# Fitting a nanobody to Immunity protein 8

This site on Immunity protein 8, from Bacillota, mixes exposed aromatic and aliphatic side chains with polar and charged ones. A binder has to cover the greasy patches while replacing the hydrogen bonds that their neighbors make with water.

The target, possibly one domain of the protein: MVVPVLKATHTFFEPETEDDFCIAVVADIGVLNSDGADQFYFSVISPKAIIKELEDVKVLNGRGYLIVQKFNLDIVRKEINKILEDCIRPTWDEVAKAINRHLNWEYDNIQYETLEEAMARLNKDN

The starting nanobody: QVQLVETGGGLVQAGGSLRLSCATSGFTLDRYWVGWYRQAPGKERELVASIYRLGFIQYADSVKGRFTISRDNAKNTISLEMNSLKPDDTAVYYCNILGSPGLREENWGQGTQVTVSS

Predicted complex (target, then binder):
């Protein structure tokens, strides 16, 4: 069985206000006692930011978000560790897919446009 | 395969404006934060603006009020409108998915040069 371990979390910007934010976070998750990690992308978002976005859209899909009142990476790391407890599988690929139900795996859901769509876009932009 | 192609750079006088464009393919744009980075000669790449979906945007302090990031989901493009340009904005500009500090090198495009003369 392959056991996932949180190796690091990374942020890029600070919250502008204490209670109104949406912050990009990247989790480096790998195998216990192995070098390396894959990147898993998500957002840490406050209730006020959700309410503001809902003024512009009818639905906000909750996948890929962790909702917190105040930005605190310790709380975020604890939640990631709870997710990882339920992601033990026979192979890394299966582990990463299980994590991907919550956090966006860097190698998952790469959506290719059709060949026709890609050719039309590239020709138009050339 | 993830592809990001930057265009729109050029030479402009201080106080001028440019609009950069990033054509993306090979990933679901809505699932990731995408940003504009810049790299001046002899310096590290720095993230100057990022966007998630339509409503979540952040800027570095050095560009706030002057740069505007936006995206067009129909065209799979991310744009950076740069106003009130300064010589210190001179750099190669790149777009990419936001990643860990040790960003994977295989995902970077060629970039687009922005040169601001005084």
């Amino acid at each position: 069985m392959v056991v996932p371990v949180l190796k690091a979390t990374h942020t890029f910007f600070e919250p502008e206000t204490e209670d109104d934010f949406c912050i990009a976070v990247v989790a480096d998750i790998g195998v216990l006692n192995s070098d390396g990690a894959d990147q898993f992308y998500f957002s840490v978002i406050s209730p006020k930011a959700i309410i503001k976005e809902l003024e512009d859209v009818k639905v906000l899909n909750g996948r890929g978000y962790l909702i917190v009142q105040k930005f605190n990476l310790d709380i975020v790391r604890k939640e990631i560790n709870k997710i990882l407890e339920d992601c033990i599988r026979p192979t890394w690929d299966e582990v990463a897919k299980a994590i991907n139900r919550h956090l966006n795996w860097e190698y998952d859901n790469i959506q290719y446009e059709t060949l026709e769509e890609a050719m039309a876009r590239l020709n138009k932009d050339n | 395969q993830v592809q990001l192609v930057e265009t729109g750079g050029g030479l402009v006088q201080a106080g001028g404006s440019l609009r950069l464009s990033c054509a993306t393919s090979g990933f679901t744009l809505d699932r990731y934060w995408v940003g504009w980075y810049r790299q001046a000669p002899g310096k590290e790449r720095e993230l100057v603006a990022s966007i998630y979906r339509l409503g979540f945007i952040q800027y570095a302090d050095s560009v706030k009020g002057r740069f505007t990031i936006s995206r067009d989901n129909a065209k799979n493009t991310i744009s950076l409108e740069m106003n009130s340009l300064k010589p210190d904005d001179t750099a190669v500009y790149y777009c990419n998915i936001l990643g860990s500090p040790g960003l994977r090198e295989e995902n970077w495009g060629q970039g687009t040069q922005v040169t601001v003369s005084s």

All structures and binding effects here are computed, and none is measured. Numbering is sequential along each chain and follows no antibody scheme. Each step applies swaps to the parent, the best design so far.

## CDR2 and CDR3 across the target's strands

The first step swaps tyrosine 52 to histidine and tyrosine 59 to histidine. Tyr52 rests against target Tyr65, while Tyr59 only grazes target Phe13. With these swaps, the binder is predicted to grip the target far worse. No reliable bound arrangement emerges, so contacts cannot explain the loss, and the parent stays.

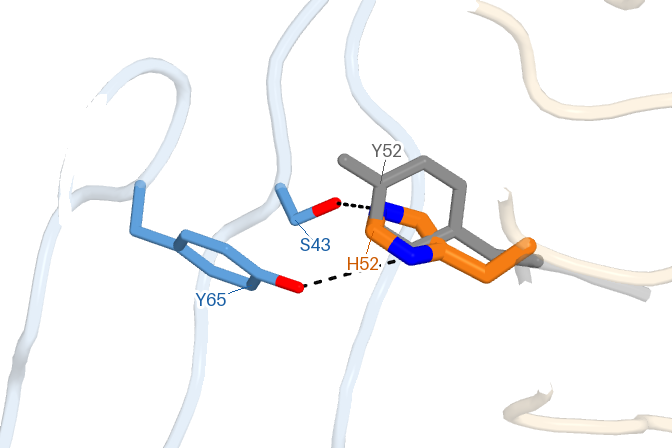
Tyrosine 52 to histidine beside target Ser43 and Tyr65, with the old side chain gray, the new one orange and the target's residues blue. Here and below, any dashes link polar atoms that lie close in one sampled model; the text goes by what most predictions agree on, which may be fewer bonds.

Next come tyrosine 59 to tryptophan and serine 100 to leucine. Tyr59 skims target Phe13; Ser100 lies against target His10 and hydrogen-bonds through its backbone to target Gln39. Put simply, the pair is expected to make the binder stick far less tightly. Both new residues make only glancing contact, and the binder's Tyr32 and Ile97 lose contacts too. The added bulk may unsettle neighboring loops.

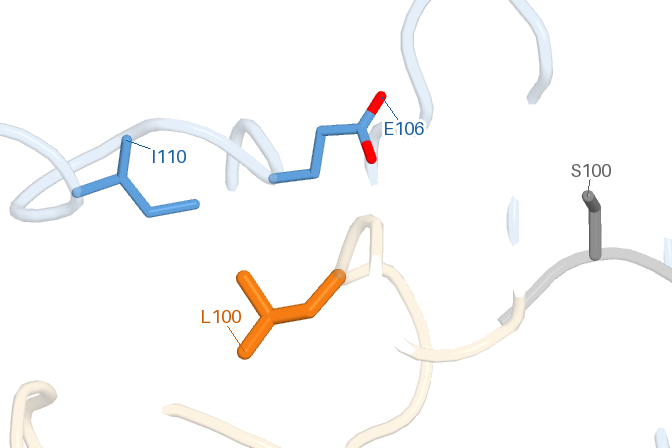
Serine 100 to leucine near target Glu106 and Ile110, with the old binder laid onto the new pose.

Tyrosine 32 to histidine, glycine 99 to valine and serine 100 to glycine follow. Tyr32 touches target Tyr41 and Asn104 and bonds to the target's Trp105 backbone; Gly99 makes faint contacts, and Ser100 meets target His10 and Gln39. Judged against the parent, the trio confers diminished predicted binding. His32 bonds to target Tyr41, Val99 covers target Phe12, Val26 and Tyr41, and Gly100 loses the serine's contacts. The binder shifts, and the new packing apparently fails to repay the losses.

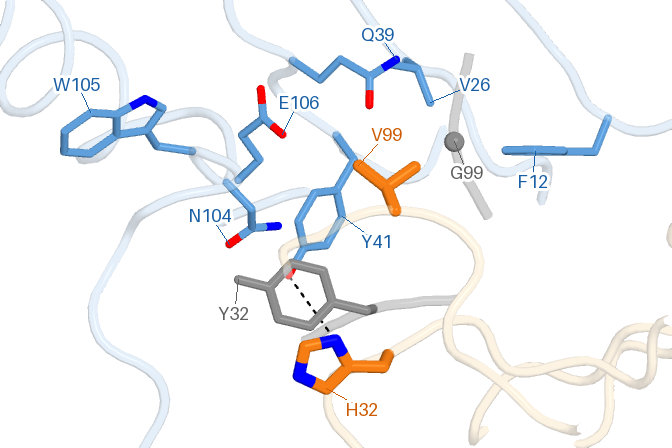
Tyrosine 32 to histidine and glycine 99 to valine among target Phe12, Val26, Tyr41, Asn104 and Trp105.

Tyrosine 52 to proline and isoleucine 97 to valine alter residues that lean on target Tyr65 and Tyr41, respectively. With both, the modelled grip is far worse. No dependable pose results, though proline's constrained backbone could plausibly distort CDR2.

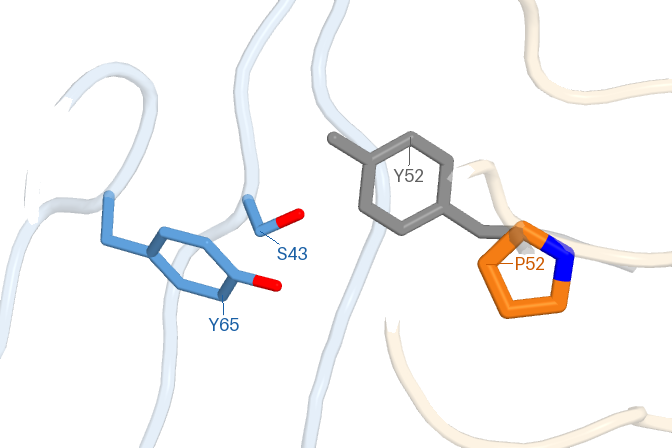
Tyrosine 52 to proline beside target Ser43 and Tyr65.

The next step combines arginine 53 to aspartate, serine 100 to lysine and proline 101 to asparagine. Arg53 brushes target Leu60 and Tyr65, while Ser100 and Pro101 both sit against target His10. These swaps are predicted to make the binder stick less tightly. Asp53 finds no lasting partner, and Lys100 and Asn101 merely skim target Gln39. Lost packing may contribute, as may an acid placed near the target's acidic helix.

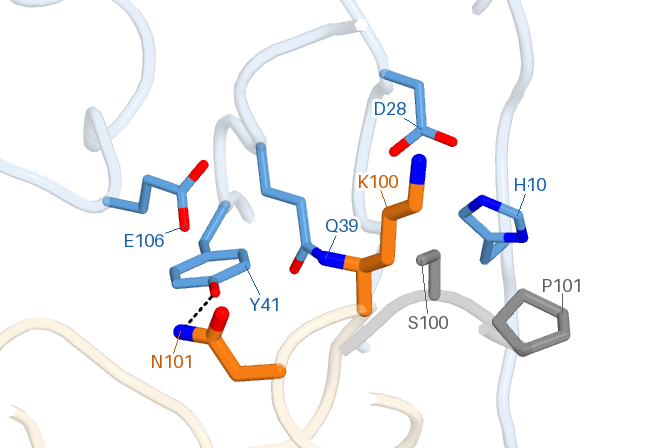
Serine 100 to lysine and proline 101 to asparagine near target His10, Gln39 and Tyr41.

## The acidic helix and the strand contacts

Still on the starting design, glycine 55 to histidine joins glutamine 58 to asparagine and serine 100 to lysine. Gly55 hardly reaches target Glu53, Gln58 contacts the target's Phe13 and Glu14 backbone, and Ser100 meets target His10 and Gln39. Against the parent, this set confers improved computed binding and is carried forward. His55 nestles against target Glu53 and Asp56, hydrogen-bonding to both. Asn58 keeps target Phe13, and the Lys100 backbone bonds to target Gln39 and Tyr41. Histidine's hydrogen-bonding ring plausibly suits the acidic helix, although this step does not isolate it.

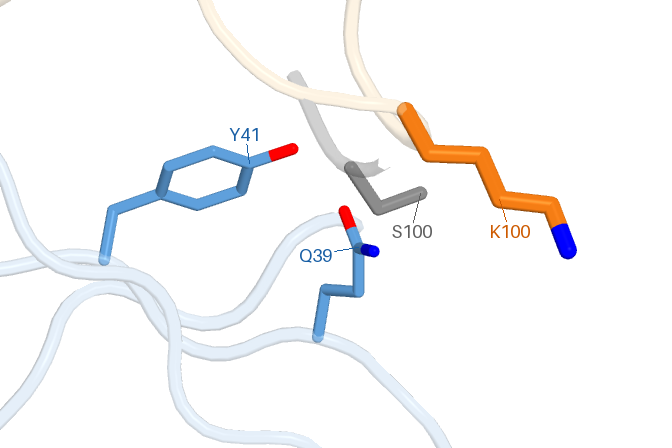
Serine 100 to lysine beside target Gln39 and Tyr41, with the old binder laid onto the new pose.

Leucine 54 to histidine and histidine 55 to tryptophan both face that helix, which Leu54 grazes and His55 bonds to. With them, the binder is expected to grip far worse. His54 makes little contact, and Trp55 still covers target Glu53 and Asp56 but bonds to neither. Packing alone seems a poor substitute here.

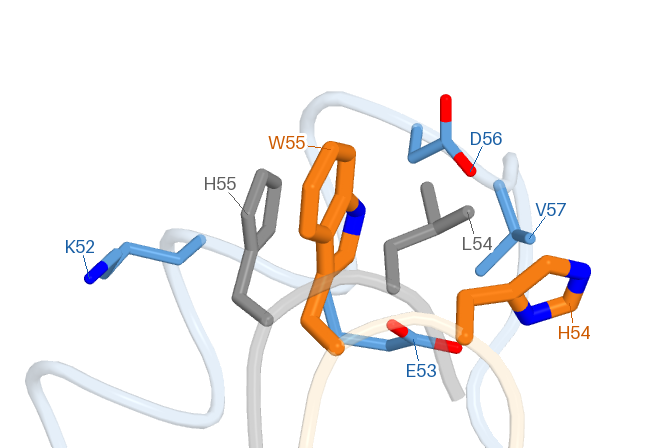
Histidine 55 to tryptophan and leucine 54 to histidine near target Lys52, Glu53, Asp56 and Val57.

Next are tyrosine 59 to threonine, glycine 99 to serine and lysine 100 to glutamine. The first two touch the target lightly, while Lys100 holds target Gln39 and Tyr41. Put simply, the binder is predicted to stick much as before, and the parent stays. Thr59 and Ser99 remain marginal, and Gln100 trades the backbone bonds for packing against target His10, perhaps an even exchange.

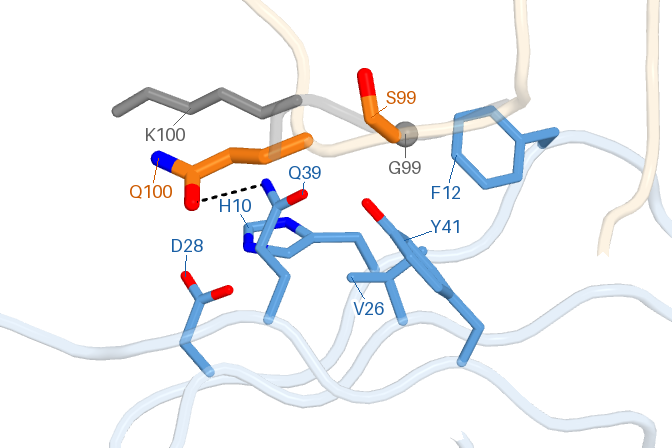
Lysine 100 to glutamine and glycine 99 to serine near target His10, Phe12, Gln39 and Tyr41, with the old binder superposed.

Tyrosine 52 to phenylalanine comes with two reversions, asparagine 58 to glutamine and lysine 100 to serine. The outgoing residues lie against target Tyr65, Phe13 and Gln39, respectively. Judged against the parent, they confer essentially no change in modelled binding and are not kept. Phe52 retains its packing, Gln58 regains the target's Glu14 backbone, and Ser100 bonds to target His10, Asp28 and Gln39. The earlier gain survives both reversions, which points to His55 as its source, though Phe52 could be compensating.

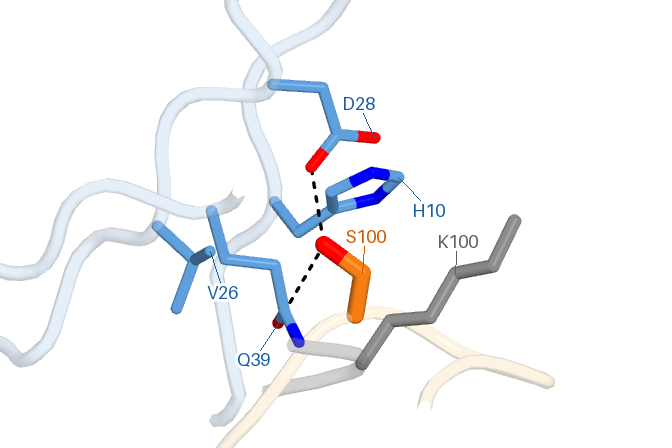
Lysine 100 to serine among target His10, Val26, Asp28 and Gln39, with the old binder superposed.

Tyrosine 52 to lysine is then paired with glycine 99 to isoleucine. Tyr52 leans on target Tyr65, and Gly99 skims target Phe12, Gln39 and Tyr41. With this pair, the binder is predicted to grip better and becomes the parent. Lys52 hydrogen-bonds to target Tyr65, while Ile99 makes only light contact. The binder shifts, giving its Arg53 a salt bridge to target Glu53 and a bond to the target's Val59 backbone; its Leu54 backbone also bonds to target Glu53. The benefit may come from this reseating of CDR2.

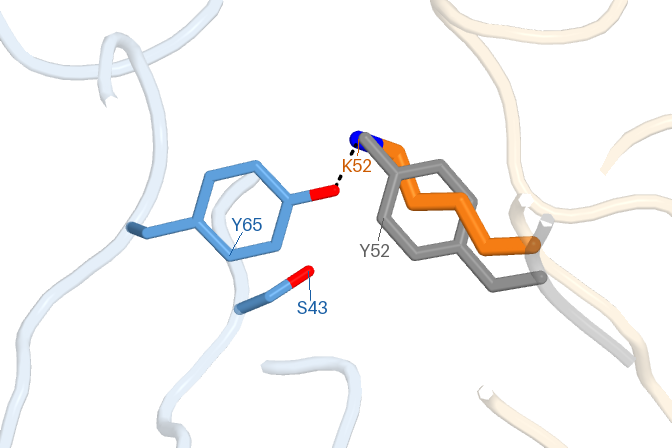
Tyrosine 52 to lysine beside target Ser43 and Tyr65.

## The helix and its neighboring hydrophobic patch

This step makes three swaps: tyrosine 32 to phenylalanine, leucine 54 to phenylalanine and histidine 55 to serine. Tyr32 now only brushes target Asn109 and Ile110, while Leu54 and His55 bond to the helix. Together they are expected to make the binder stick far less tightly. It adopts a different pose, with Phe32 against target His10 and Phe12, and neither Phe54 nor Ser55 in lasting contact. Losing the hold on the helix is a likely cause.

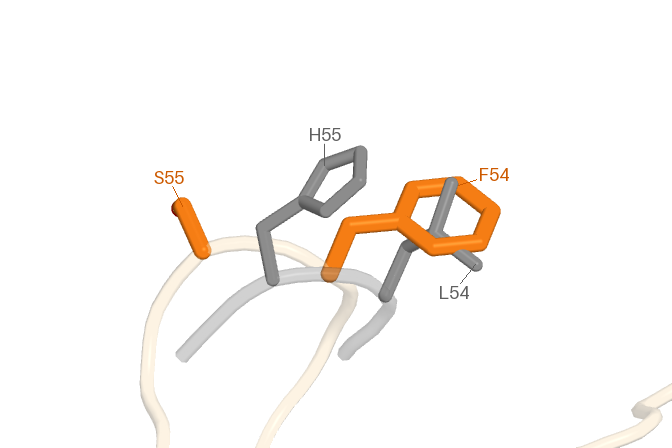
Leucine 54 to phenylalanine and histidine 55 to serine, with the old binder superposed and no target residue drawn.

Tryptophan 33 to phenylalanine accompanies phenylalanine 56 to valine. Trp33 covers target Cys22 and Ala24 and bonds to target Ser43; Phe56 sits among target Cys22, Ile45, Ala49, Glu53, Leu60 and Tyr65. Relative to the parent, the swaps confer greatly diminished predicted binding. In a shifted pose, Phe33 keeps only target Ala24, and Val56 only target Cys22 and Glu53. The smaller side chains probably underfill the patch, and phenylalanine lacks tryptophan's hydrogen-bond donor.

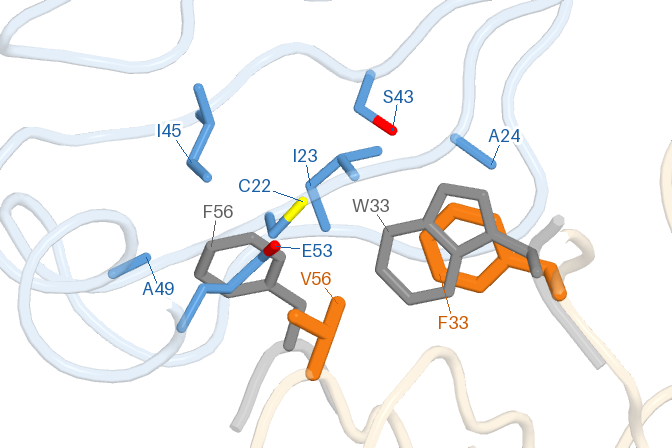
Phenylalanine 56 to valine and tryptophan 33 to phenylalanine among target Cys22, Ala24, Ser43, Ile45 and Glu53.

Arginine 53 to histidine, phenylalanine 56 to alanine and asparagine 58 to phenylalanine come next. Arg53 pairs with target Glu53, Phe56 fills the hydrophobic patch, and Asn58 touches target Phe13. With these swaps, the computed grip is far worse. There is no trustworthy pose to inspect, but removing both a salt bridge and a well-packed ring is plausibly costly.

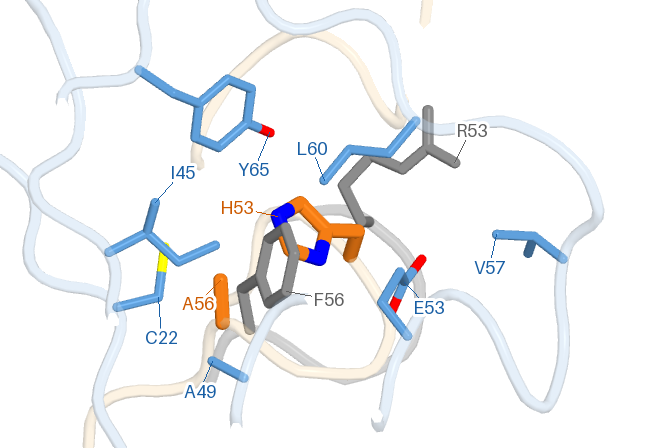
Phenylalanine 56 to alanine and arginine 53 to histidine near target Cys22, Ile45, Glu53, Leu60 and Tyr65, with the variant laid onto the earlier pose.

## The CDR1 and CDR3 flanks and the central patch

Arginine 31 to glycine and tyrosine 32 to glutamate change CDR1. Arg31 sits near the like charge of target Arg63, and Tyr32 grazes target Asn109 and Ile110. Put simply, the binder is predicted to stick about as before, so the parent stays. Gly31 has no lasting contact, and Glu32 skims target Tyr41. Relief of repulsion may be offset as the binder shifts and its Lys52 and Lys100 lose polar contacts.

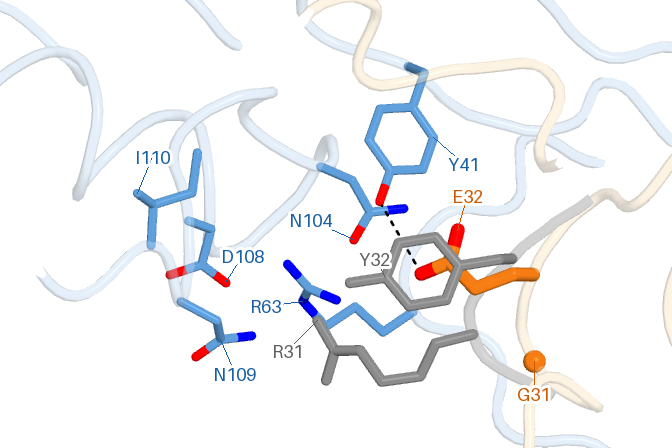
Arginine 31 to glycine and tyrosine 32 to glutamate near target Tyr41, Arg63, Asn109 and Ile110.

In CDR3, leucine 98 to tyrosine joins lysine 100 to histidine. Leu98 rests on target Phe12; Lys100 now engages target His10, Gln39 and Tyr41 and forms a salt bridge with target Asp28. Judged against the parent, the pair confers diminished modelled binding. Tyr98 keeps the leucine's partner, while His100 settles against target Tyr41 and Ile110. The pose shifts, suggesting that the rings fit less easily than the chains they replace.

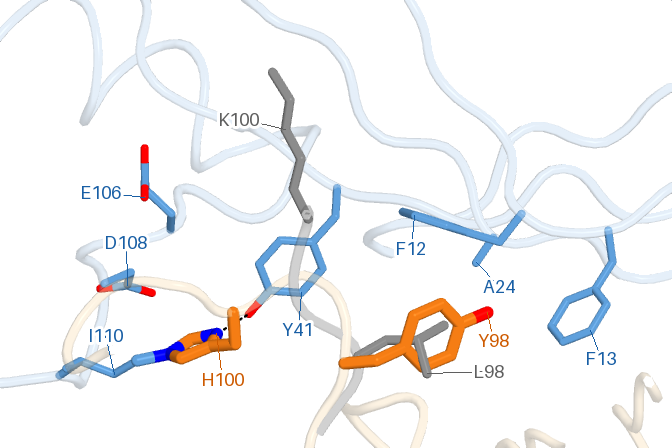
Lysine 100 to histidine and leucine 98 to tyrosine near target Phe12, Tyr41 and Ile110, with the old binder superposed.

Arginine 31 to lysine and lysine 100 to glutamine revisit the residues beside target Arg63 and Asp28, respectively. With these, the binder is expected to grip about the same, and neither is kept. Lys31 brushes target Asn109, and Gln100 has no stable partner. The Lys100 contacts therefore look dispensable, unless easing the repulsion at position 31 masks their loss.

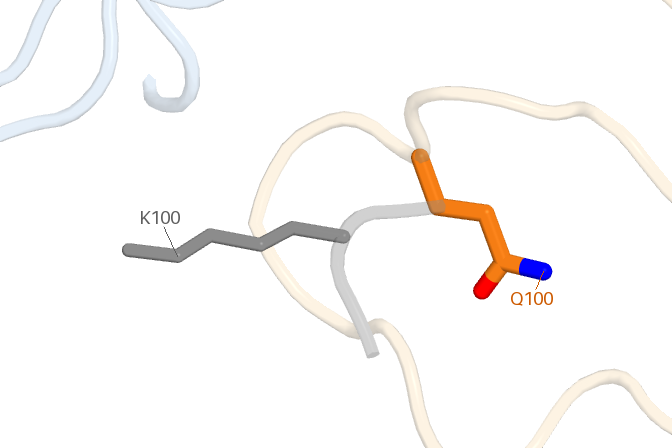
Lysine 100 to glutamine, with the old binder superposed and no target residue drawn.

Arginine 31 to aspartate reverses the charge near target Arg63, while glycine 102 to methionine changes a residue with no lasting contact. This pair is predicted to make the binder stick more tightly, and it becomes the parent. Asp31 only grazes target Asn104, and Met102 stays free, but the binder's Arg53, Ile99 and Pro101 gain packing. Since the designs with Gly31 or Lys31 show no gain, the negative charge may help. No salt bridge to target Arg63 appears, however, and Met102 cannot be ruled out.

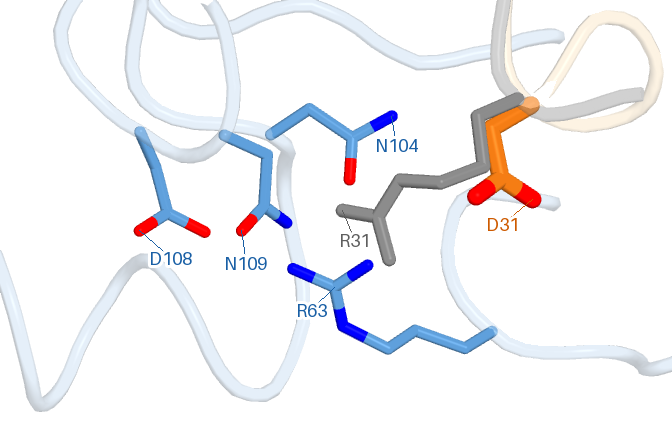
Arginine 31 to aspartate near target Arg63, Asn104, Asp108 and Asn109.

Phenylalanine 56 to glutamate comes with proline 101 to leucine. Phe56 occupies the hydrophobic patch, and Pro101 lies against target Glu106. Against the parent, these swaps confer greatly diminished predicted binding. Leu101 meets target Tyr107. Glu56 still touches target Cys22 and bonds to target Tyr65, but brings its charge close to target Glu53, whose salt bridge to binder Arg53 disappears. Repulsion and lost nonpolar packing are likely causes.

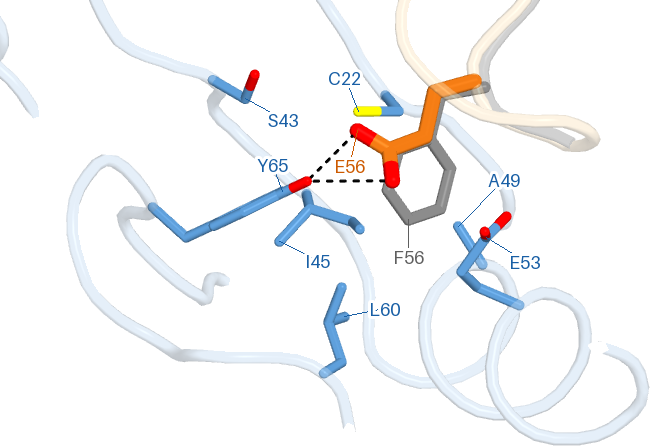
Phenylalanine 56 to glutamate among target Cys22, Ile45, Ala49, Glu53, Leu60 and Tyr65.

## The whole interface

The best design overall: QVQLVETGGGLVQAGGSLRLSCATSGFTLDDYWVGWYRQAPGKERELVASIKRLHFINYADSVKGRFTISRDNAKNTISLEMNSLKPDDTAVYYCNILIKPMLREENWGQGTQVTVSS

It carries Asp31, Lys52, His55, Asn58, Ile99, Lys100 and Met102, and is predicted to bind far better than the start, with a confidently modelled interface.

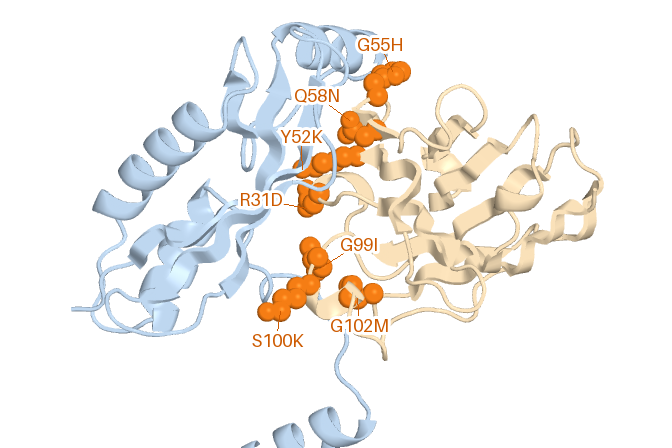
The final complex, with the target pale blue, the binder pale orange and side chains that differ from the start as orange spheres.

The predictions favor large aromatics at binder positions 33 and 56, with Trp33 bonding to target Ser43 and Phe56 filling the hydrophobic patch. Beside them, they favor hydrogen-bond donors and positive charge: Lys52 toward target Tyr65, and Arg53 and His55 toward the acidic helix. Nonpolar Leu47, Leu98 and Ile99 cover the target's Phe12, Phe13 and Tyr41. Aspartate appears to suit position 31, while position 100 accepts polar lysine, glutamine or serine.

Because the swaps come in groups, individual roles remain inferences. The predictions argue most strongly against shrinking the aromatic pair, putting an acid at position 56, giving up the His55 hydrogen bonds, or placing proline or histidine at position 52.